# Side-chain chemistry at a nanobody interface with a macadamia protein

A protein surface that mixes acidic, basic and aromatic side chains asks a binder to accommodate both signs of charge while covering exposed rings, without stripping water from polar groups it cannot pair. The site considered here was a largely helical surface of this kind on protein DOUBLE-STRAND BREAK FORMATION isoform X1 from *Macadamia integrifolia*.

Target sequence: MCQVSGTVAERTSLFRSQVENRRLNEGTLQILESVLTSKDVKSLLEIRSCLSEFVRSELAYILQEIAEKTVEQKLSVLEFFVRTFALVGHVESCLMLRYEALILRQHKSTTHLWLHVSYEEWLAFAERSLNNGFYSIAVKIVVGVVDMQKLELNPSMTVDRAIQRTKTCAADPL

Starting nanobody (VHH): QVQLVESGGGLVQAEGSLRLSCLVSGDISNIPGMGWYRQAPGKQREFVARIDKDGSLRYADSVRGRFTISKDNSKKTLYLQMGSLQPEDTAVYYCRLLRKKIYWGQGTQVTVSS

Residues are numbered sequentially along each chain, not by an antibody scheme. All structures and changes in binding were computed, and none was checked by experiment. Each round mutated the best design so far, called the template, and was judged against it.

In the starting model, the binder's CDR2 arginines, Arg50 and Arg58, formed salt bridges with target Glu58. CDR3 supplied Arg96, paired with target Glu65, and Leu98, which rested against target Gln64 and Glu65. Pro32 of CDR1 also met target Gln64, while the framework engaged the target between Ser13 and Arg23.

## CDR3 and the target surface from Tyr61 to Glu68

Round 1 put arginine in place of Lys100 in CDR3, and computed binding went down sharply. The lysine had only grazed Glu68, in a target loop, and the arginine variant could not be placed reliably on the target. Since the charge was conserved, the bulkier guanidinium group may have been responsible.

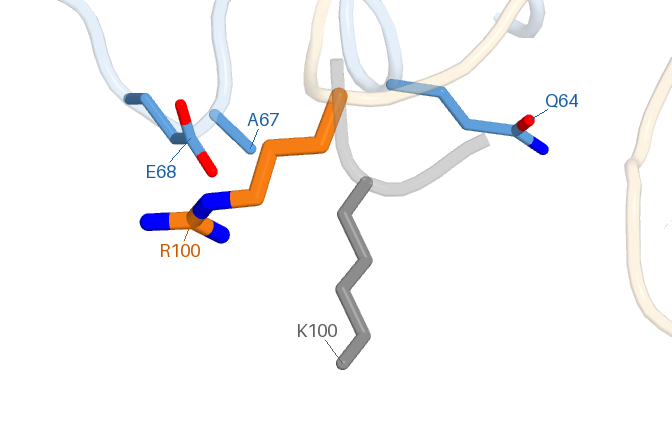
Arginine (orange) in place of Lys100 (gray), overlaid on the template's pose, with target Gln64, Ala67 and Glu68 in blue. These views use one predicted model apiece and draw its polar contacts as dashes; only those that persist from model to model count as bonds in the text.

Round 2 put glycine in place of Lys100 and gave a large predicted gain. Glycine was just as marginal a neighbour of target Glu68, and binder Asp52 lost its packing against target Tyr61, so the contacts did not explain the gain. Glycine may have allowed a more favorable loop conformation. This variant became the template.

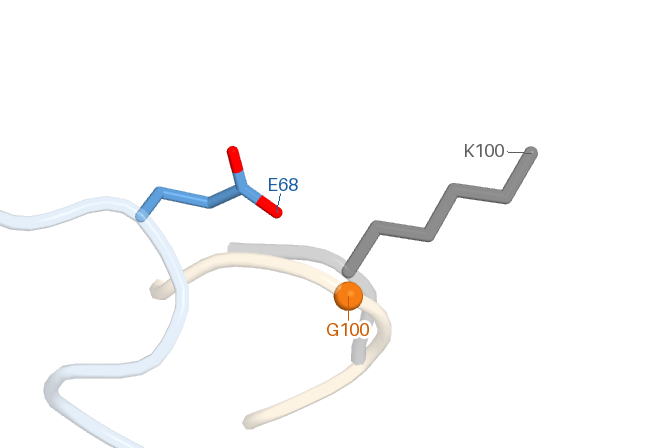
Glycine in place of Lys100, with target Glu68.

With arginine in place of Leu98 and leucine in place of Gly100, the round 3 variant was a much poorer predicted binder. In the template, Leu98 lay against the target's helical Tyr61, Gln64 and Glu65, whereas the variant had no dependable binding geometry. Either charge at this packing site or bulk at position 100 could have caused the loss.

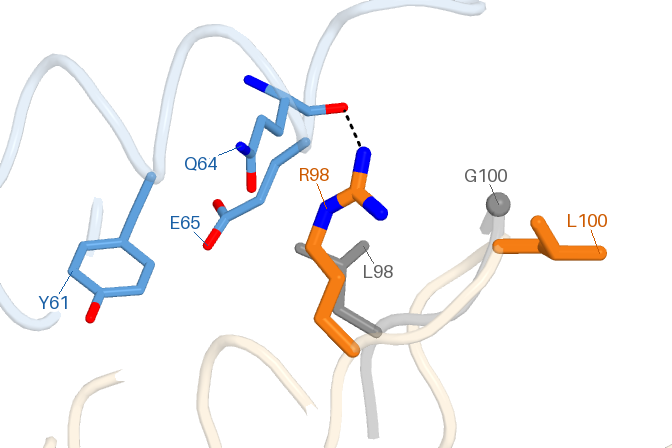
Arginine in place of Leu98 and leucine in place of Gly100, with target Tyr61, Gln64 and Glu65.

Round 4 combined tyrosine in place of Leu98 with lysine in place of Gly100, and it underperformed badly in silico. Its position on the target was uncertain, so no new contacts could be assigned. Restoring lysine undid the earlier favorable mutation, which left open whether an aromatic ring could take over the leucine's packing.

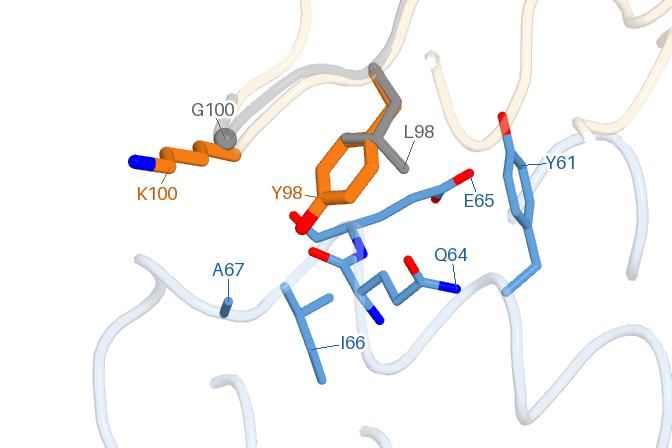
Tyrosine in place of Leu98 and lysine in place of Gly100, overlaid on the template's pose near target Tyr61, Gln64 and Glu65.

In round 5, glutamate in place of Leu98 and aspartate in place of Ile102 produced a large predicted loss. Leu98 had packed against target Glu65 and Ile102 had brushed it, but no convincing complex emerged for the variant. Repulsion between the new carboxylates and that glutamate was a plausible cause, as was the loss of nonpolar surface.

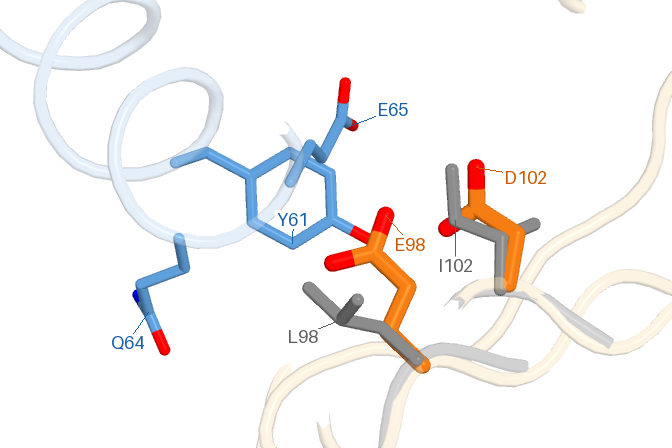
Glutamate in place of Leu98 and aspartate in place of Ile102, overlaid on the template's pose near target Tyr61, Gln64 and Glu65.

## CDR1, CDR2 and their neighbours along the target helix

Round 6 introduced valine in place of Pro32 in CDR1 and asparagine in place of Asp54 in CDR2, and computed binding went up. Where the template's proline had only skimmed target Tyr61 and Gln64, valine packed against both, and binder Arg58 gained contact with target Glu20. Position 54 had no persistent partner before or after. The branched, nonpolar valine was therefore the likelier contributor, although neither mutation was tested alone. Both were carried forward with Gly100.

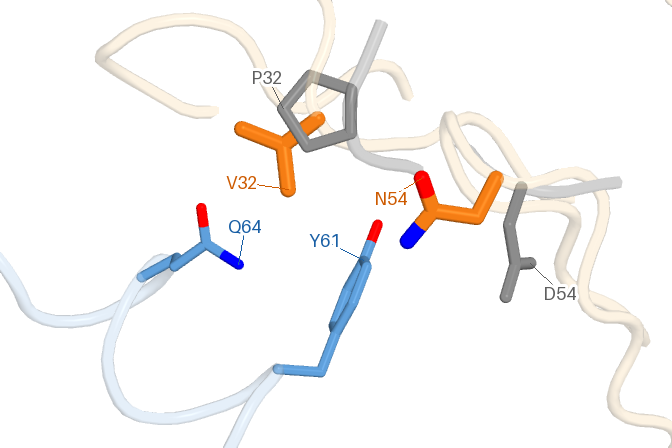
Valine in place of Pro32 and asparagine in place of Asp54, with target Tyr61 and Gln64.

Valine in place of Ile31 and leucine in place of Asp52 made the round 7 variant a far poorer predicted binder. Ile31 in CDR1 had made no lasting target contact, and Asp52 in CDR2 had scarcely reached target Tyr61, yet the variant could not be positioned with confidence. Such sparse contacts offered no explanation, though altered loop shape was possible.

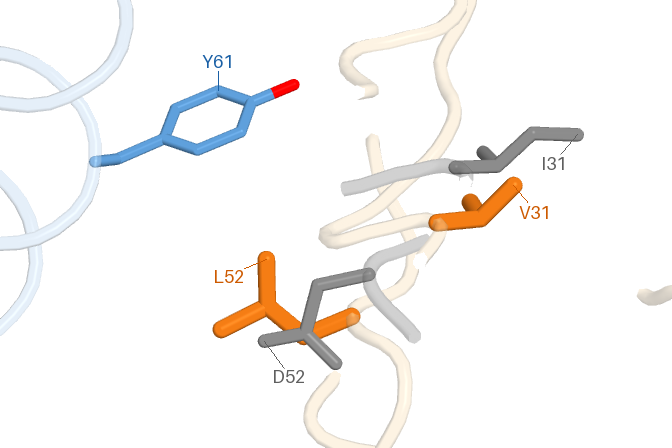
Valine in place of Ile31 and leucine in place of Asp52, with target Tyr61.

Round 8 put histidine in place of Arg58 and lysine in place of Arg96, for a predicted loss. Arg58 had lain across target Glu20, Phe54 and Glu58, with a hydrogen bond to Ser57 and a salt bridge to Glu58. The shorter, mostly neutral histidine made only glancing contact with Ser57 and Glu58. In CDR3, Lys96 kept the salt bridge to target Glu65 but sat near the like charge of target Arg22, so either mutation could have contributed.

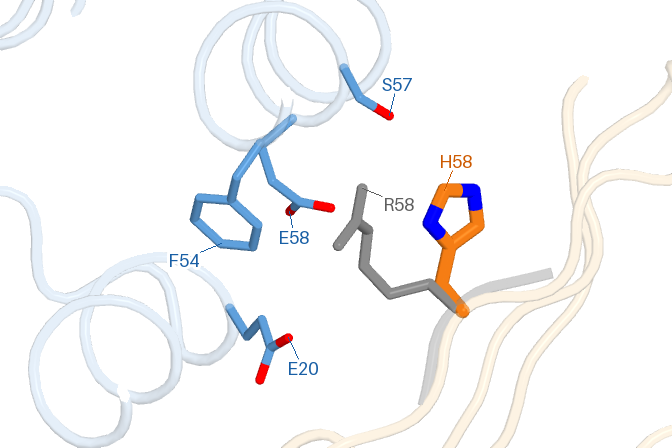
Histidine in place of Arg58, with target Glu20, Phe54, Ser57 and Glu58.

Round 9 paired phenylalanine in place of Gly33 in CDR1 with lysine in place of Leu98, and computed binding went down steeply. Phe33 packed against target Tyr61 and Glu65, where glycine had only grazed Tyr61. Lys98 gave up those residues, staying against target Gln64 and hydrogen bonding to its backbone. Binder Gln44 and Asp52 gained contacts with target Arg23 and Tyr61, respectively, but Val32 lost its packing and Arg58 left target Glu20. The new interactions apparently did not repay the displaced ones.

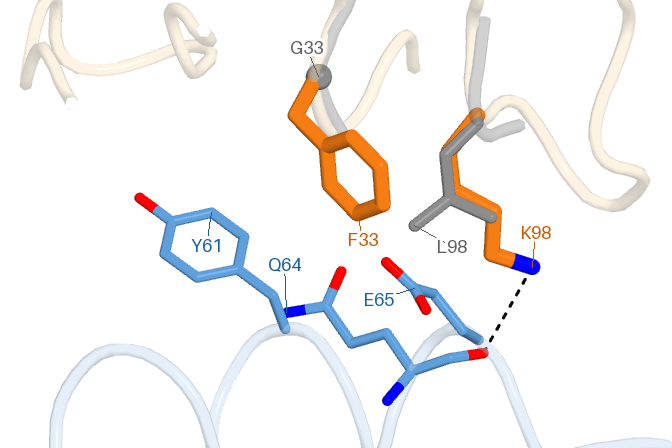
Phenylalanine in place of Gly33 and lysine in place of Leu98, with target Tyr61, Gln64 and Glu65.

## Around target Gln64 and Glu68

In round 10, arginine in place of Lys101 left computed binding about level, and the template was retained. Both side chains reached from CDR3 only to the fringe of target Glu68, consistent with a peripheral position. Binder Arg58 lost its packing against target Glu58 without evident cost.

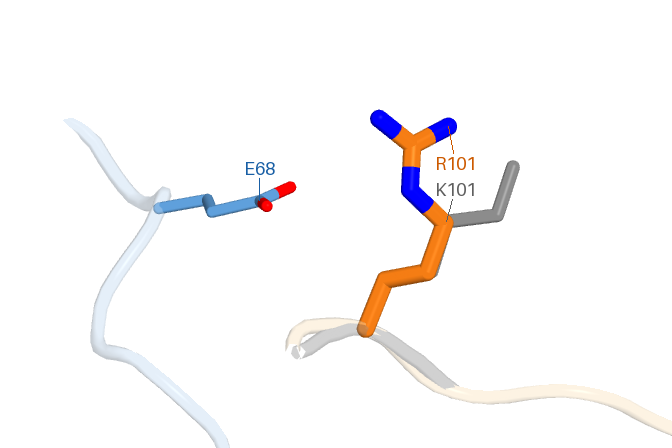
Arginine in place of Lys101, with target Glu68.

Round 11, with proline in place of Val32 and lysine in place of Gly100, gave a large predicted loss. Packing against target Tyr61 and Gln64 faded to light contact at position 32, while position 100 stayed at the margin of target Glu68. Both mutations restored starting residues, so the result agreed with rounds 2 and 6 without separating their effects.

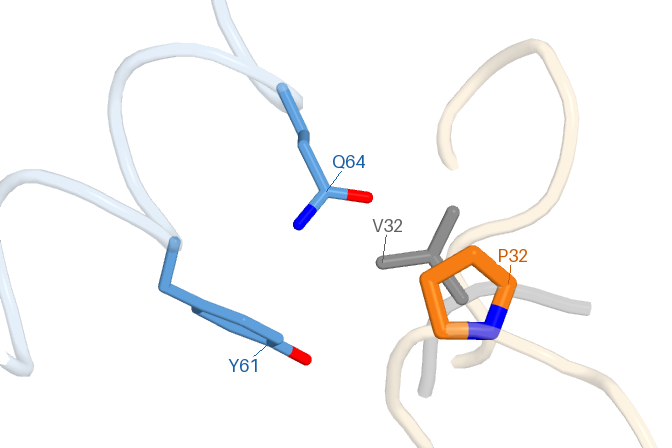
Proline in place of Val32, with target Tyr61 and Gln64.

Asparagine in place of Gly100, in round 12, roughly matched the template in silico and was not adopted. Contact with target Glu68 remained faint. Glycine was thus not essential, perhaps because asparagine also tolerates unusual backbone angles, or because what mattered was the absence of a long, positive side chain.

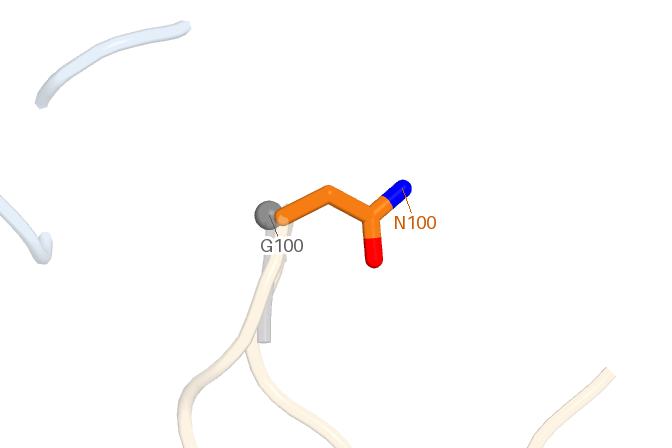
Asparagine in place of Gly100, with no target residue near enough to be drawn.

## Around target Glu58 and Tyr61

Round 13 put valine in place of Gly33 and methionine in place of Arg50, yielding a much poorer predicted binder. Arg50 had paired with target Glu58 and leaned against Tyr61, despite lying near target Arg22, while Gly33 had just reached Tyr61. The variant had no reliable placement. Any relief of repulsion may have been outweighed by the missing salt bridge or by crowding at position 33.

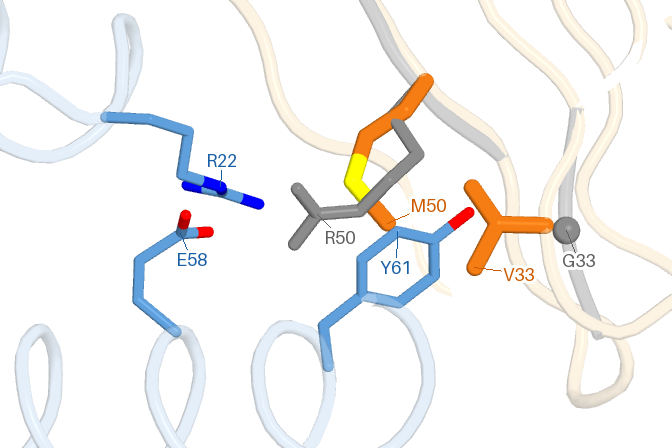
Valine in place of Gly33 and methionine in place of Arg50, overlaid on the template's pose near target Arg22, Glu58 and Tyr61.

In round 14, alanine in place of Gly33 and asparagine in place of Leu98 sent computed binding far down. Alanine packed more closely on target Tyr61 than glycine had, but the polar Asn98 kept only traces of the leucine's contact with Tyr61 and Glu65. Binder Gln44 and Asp52 gained the same contacts as in round 9, while Arg58 lost its hydrogen bond to target Ser57 and its packing against Glu20 and Glu58. These changes suggested an unfavorable shift of the whole binder.

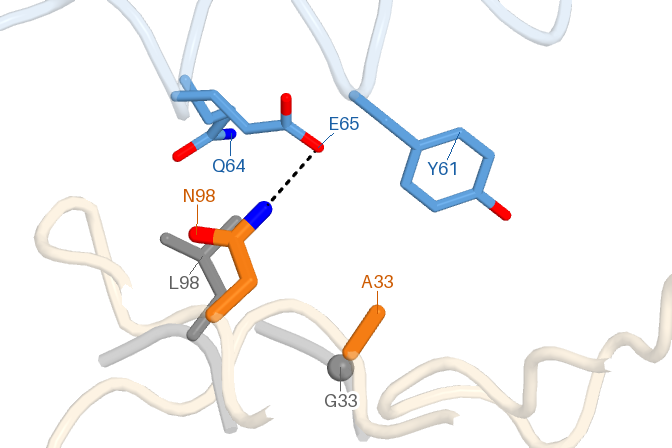
Alanine in place of Gly33 and asparagine in place of Leu98, with target Tyr61, Gln64 and Glu65.

The round 15 variant, with glutamine in place of Val32 and methionine in place of Arg50, greatly underperformed in silico. No trustworthy arrangement of the complex was found. The mutations replaced a compact nonpolar neighbour of target Tyr61 and Gln64 and removed a charged partner of Glu58. The methionine shared with round 13 pointed to a role for Arg50 but did not isolate it.

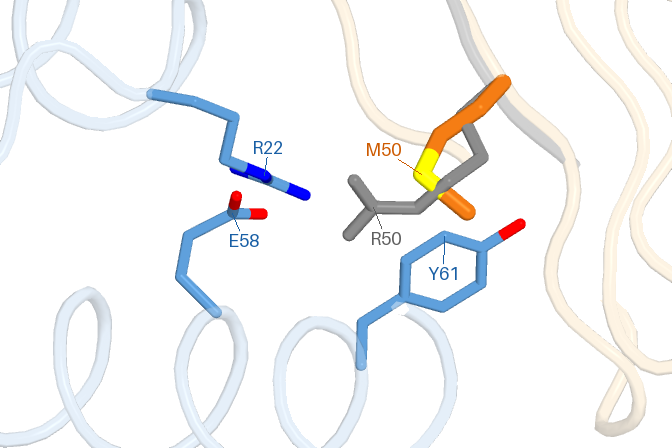
Methionine in place of Arg50, overlaid on the template's pose near target Arg22, Glu58 and Tyr61.

## The CDR2 and CDR3 flanks

Round 16 put leucine in place of Arg58 and lysine in place of Tyr59, with no clear predicted gain or loss. Of the arginine's contacts, leucine kept only the packing against target Glu20, which position 59 grazed before and after. Binder Arg64 newly met target Met1. The salt bridge from position 58 was evidently dispensable in this combination, possibly through compensation by the lysine or the new contact. The template was unchanged.

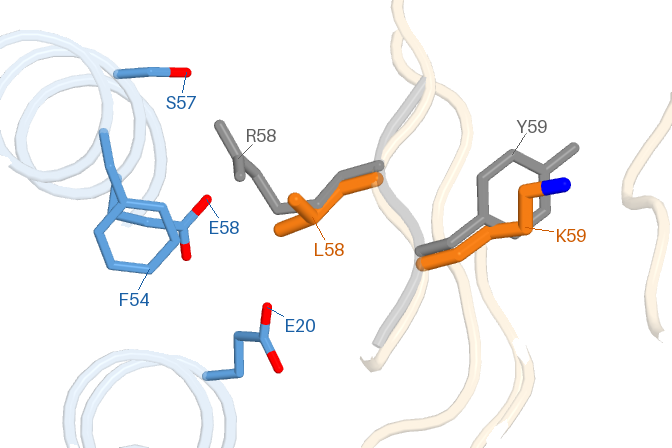
Leucine in place of Arg58 and lysine in place of Tyr59, with target Glu20, Phe54, Ser57 and Glu58.

Glutamate in place of Lys101, in round 17, gave a comparable predicted binder that was not carried forward. The slight contact with target Glu68 disappeared, and binder Arg64 again settled against target Met1. Tolerance of a charge reversal suggested that position 101 contributed little electrostatically.

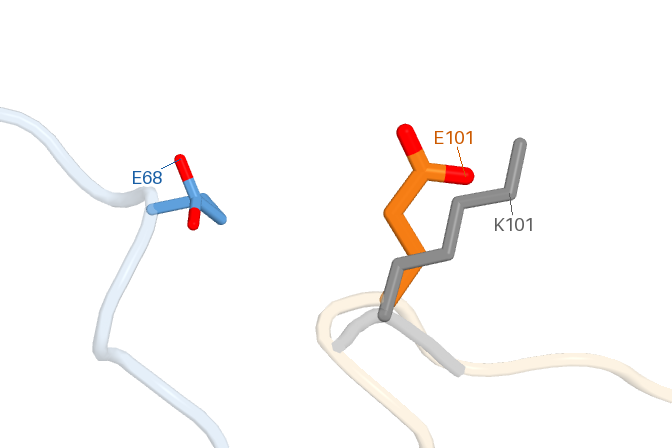
Glutamate in place of Lys101, with target Glu68.

Round 18 combined lysine in place of Arg58 with phenylalanine in place of Ile102, and computed binding went down. Lysine preserved the salt bridge and the packing against target Phe54 and Glu58, but lost Glu20 and the hydrogen bond to Ser57. Phe102 pressed against target Glu65, which isoleucine had only brushed, while binder Val32 lost its packing against target Tyr61. Either lysine's more limited hydrogen bonding or displacement by the new ring could have accounted for the loss.

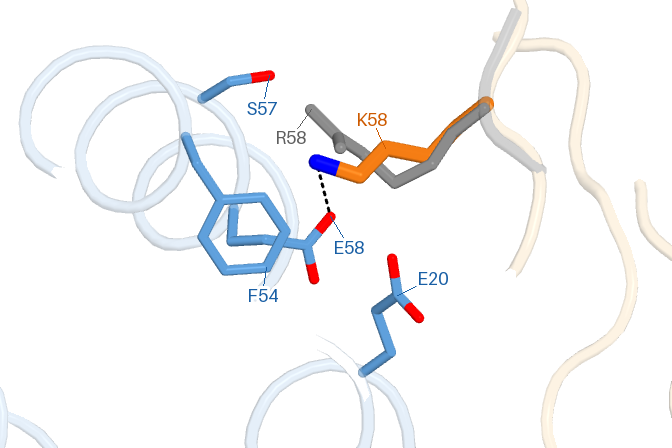
Lysine in place of Arg58, with target Glu20, Phe54, Ser57 and Glu58.

## The interface as a whole

The best design was the round 6 variant, carrying Val32, Asn54 and Gly100. It was a far better predicted binder than the starting nanobody, and its interface was modelled with confidence.

Final sequence: QVQLVESGGGLVQAEGSLRLSCLVSGDISNIVGMGWYRQAPGKQREFVARIDKNGSLRYADSVRGRFTISKDNSKKTLYLQMGSLQPEDTAVYYCRLLRGKIYWGQGTQVTVSS

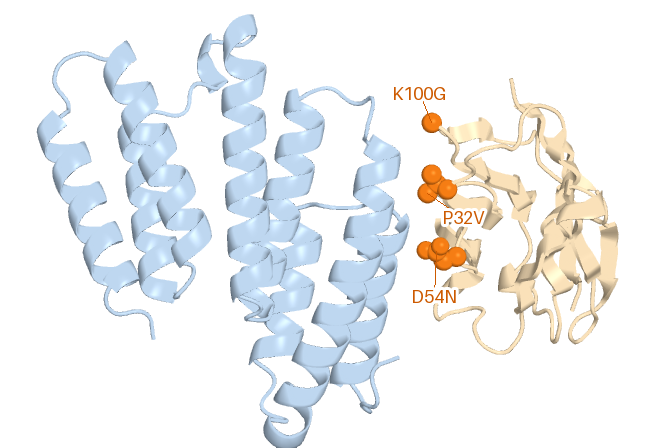
The final complex, with the target in pale blue, the binder in pale orange and the side chains that differ from the start as orange spheres.

The predictions favored aliphatic side chains, Val32 and Leu98, against target Tyr61 and Gln64, flanked by Arg50 and Arg96 pairing with target Glu58 and Glu65. Arginine suited binder position 58, although leucine accompanied by Lys59 did about as well. The framework contacts, never tested by mutation, joined binder Gln44 to target Arg23, Phe47 to target Glu20 and Asn21, and Asp61 to target Ser13 and Arg16.

At binder position 100, the predictions preferred glycine or asparagine to lysine or arginine, while position 101 accepted either charge. They disfavored variants that put polar or charged residues at position 98, added a side chain at position 33 or replaced Arg50 with methionine, though each of these cautions rested on paired mutations.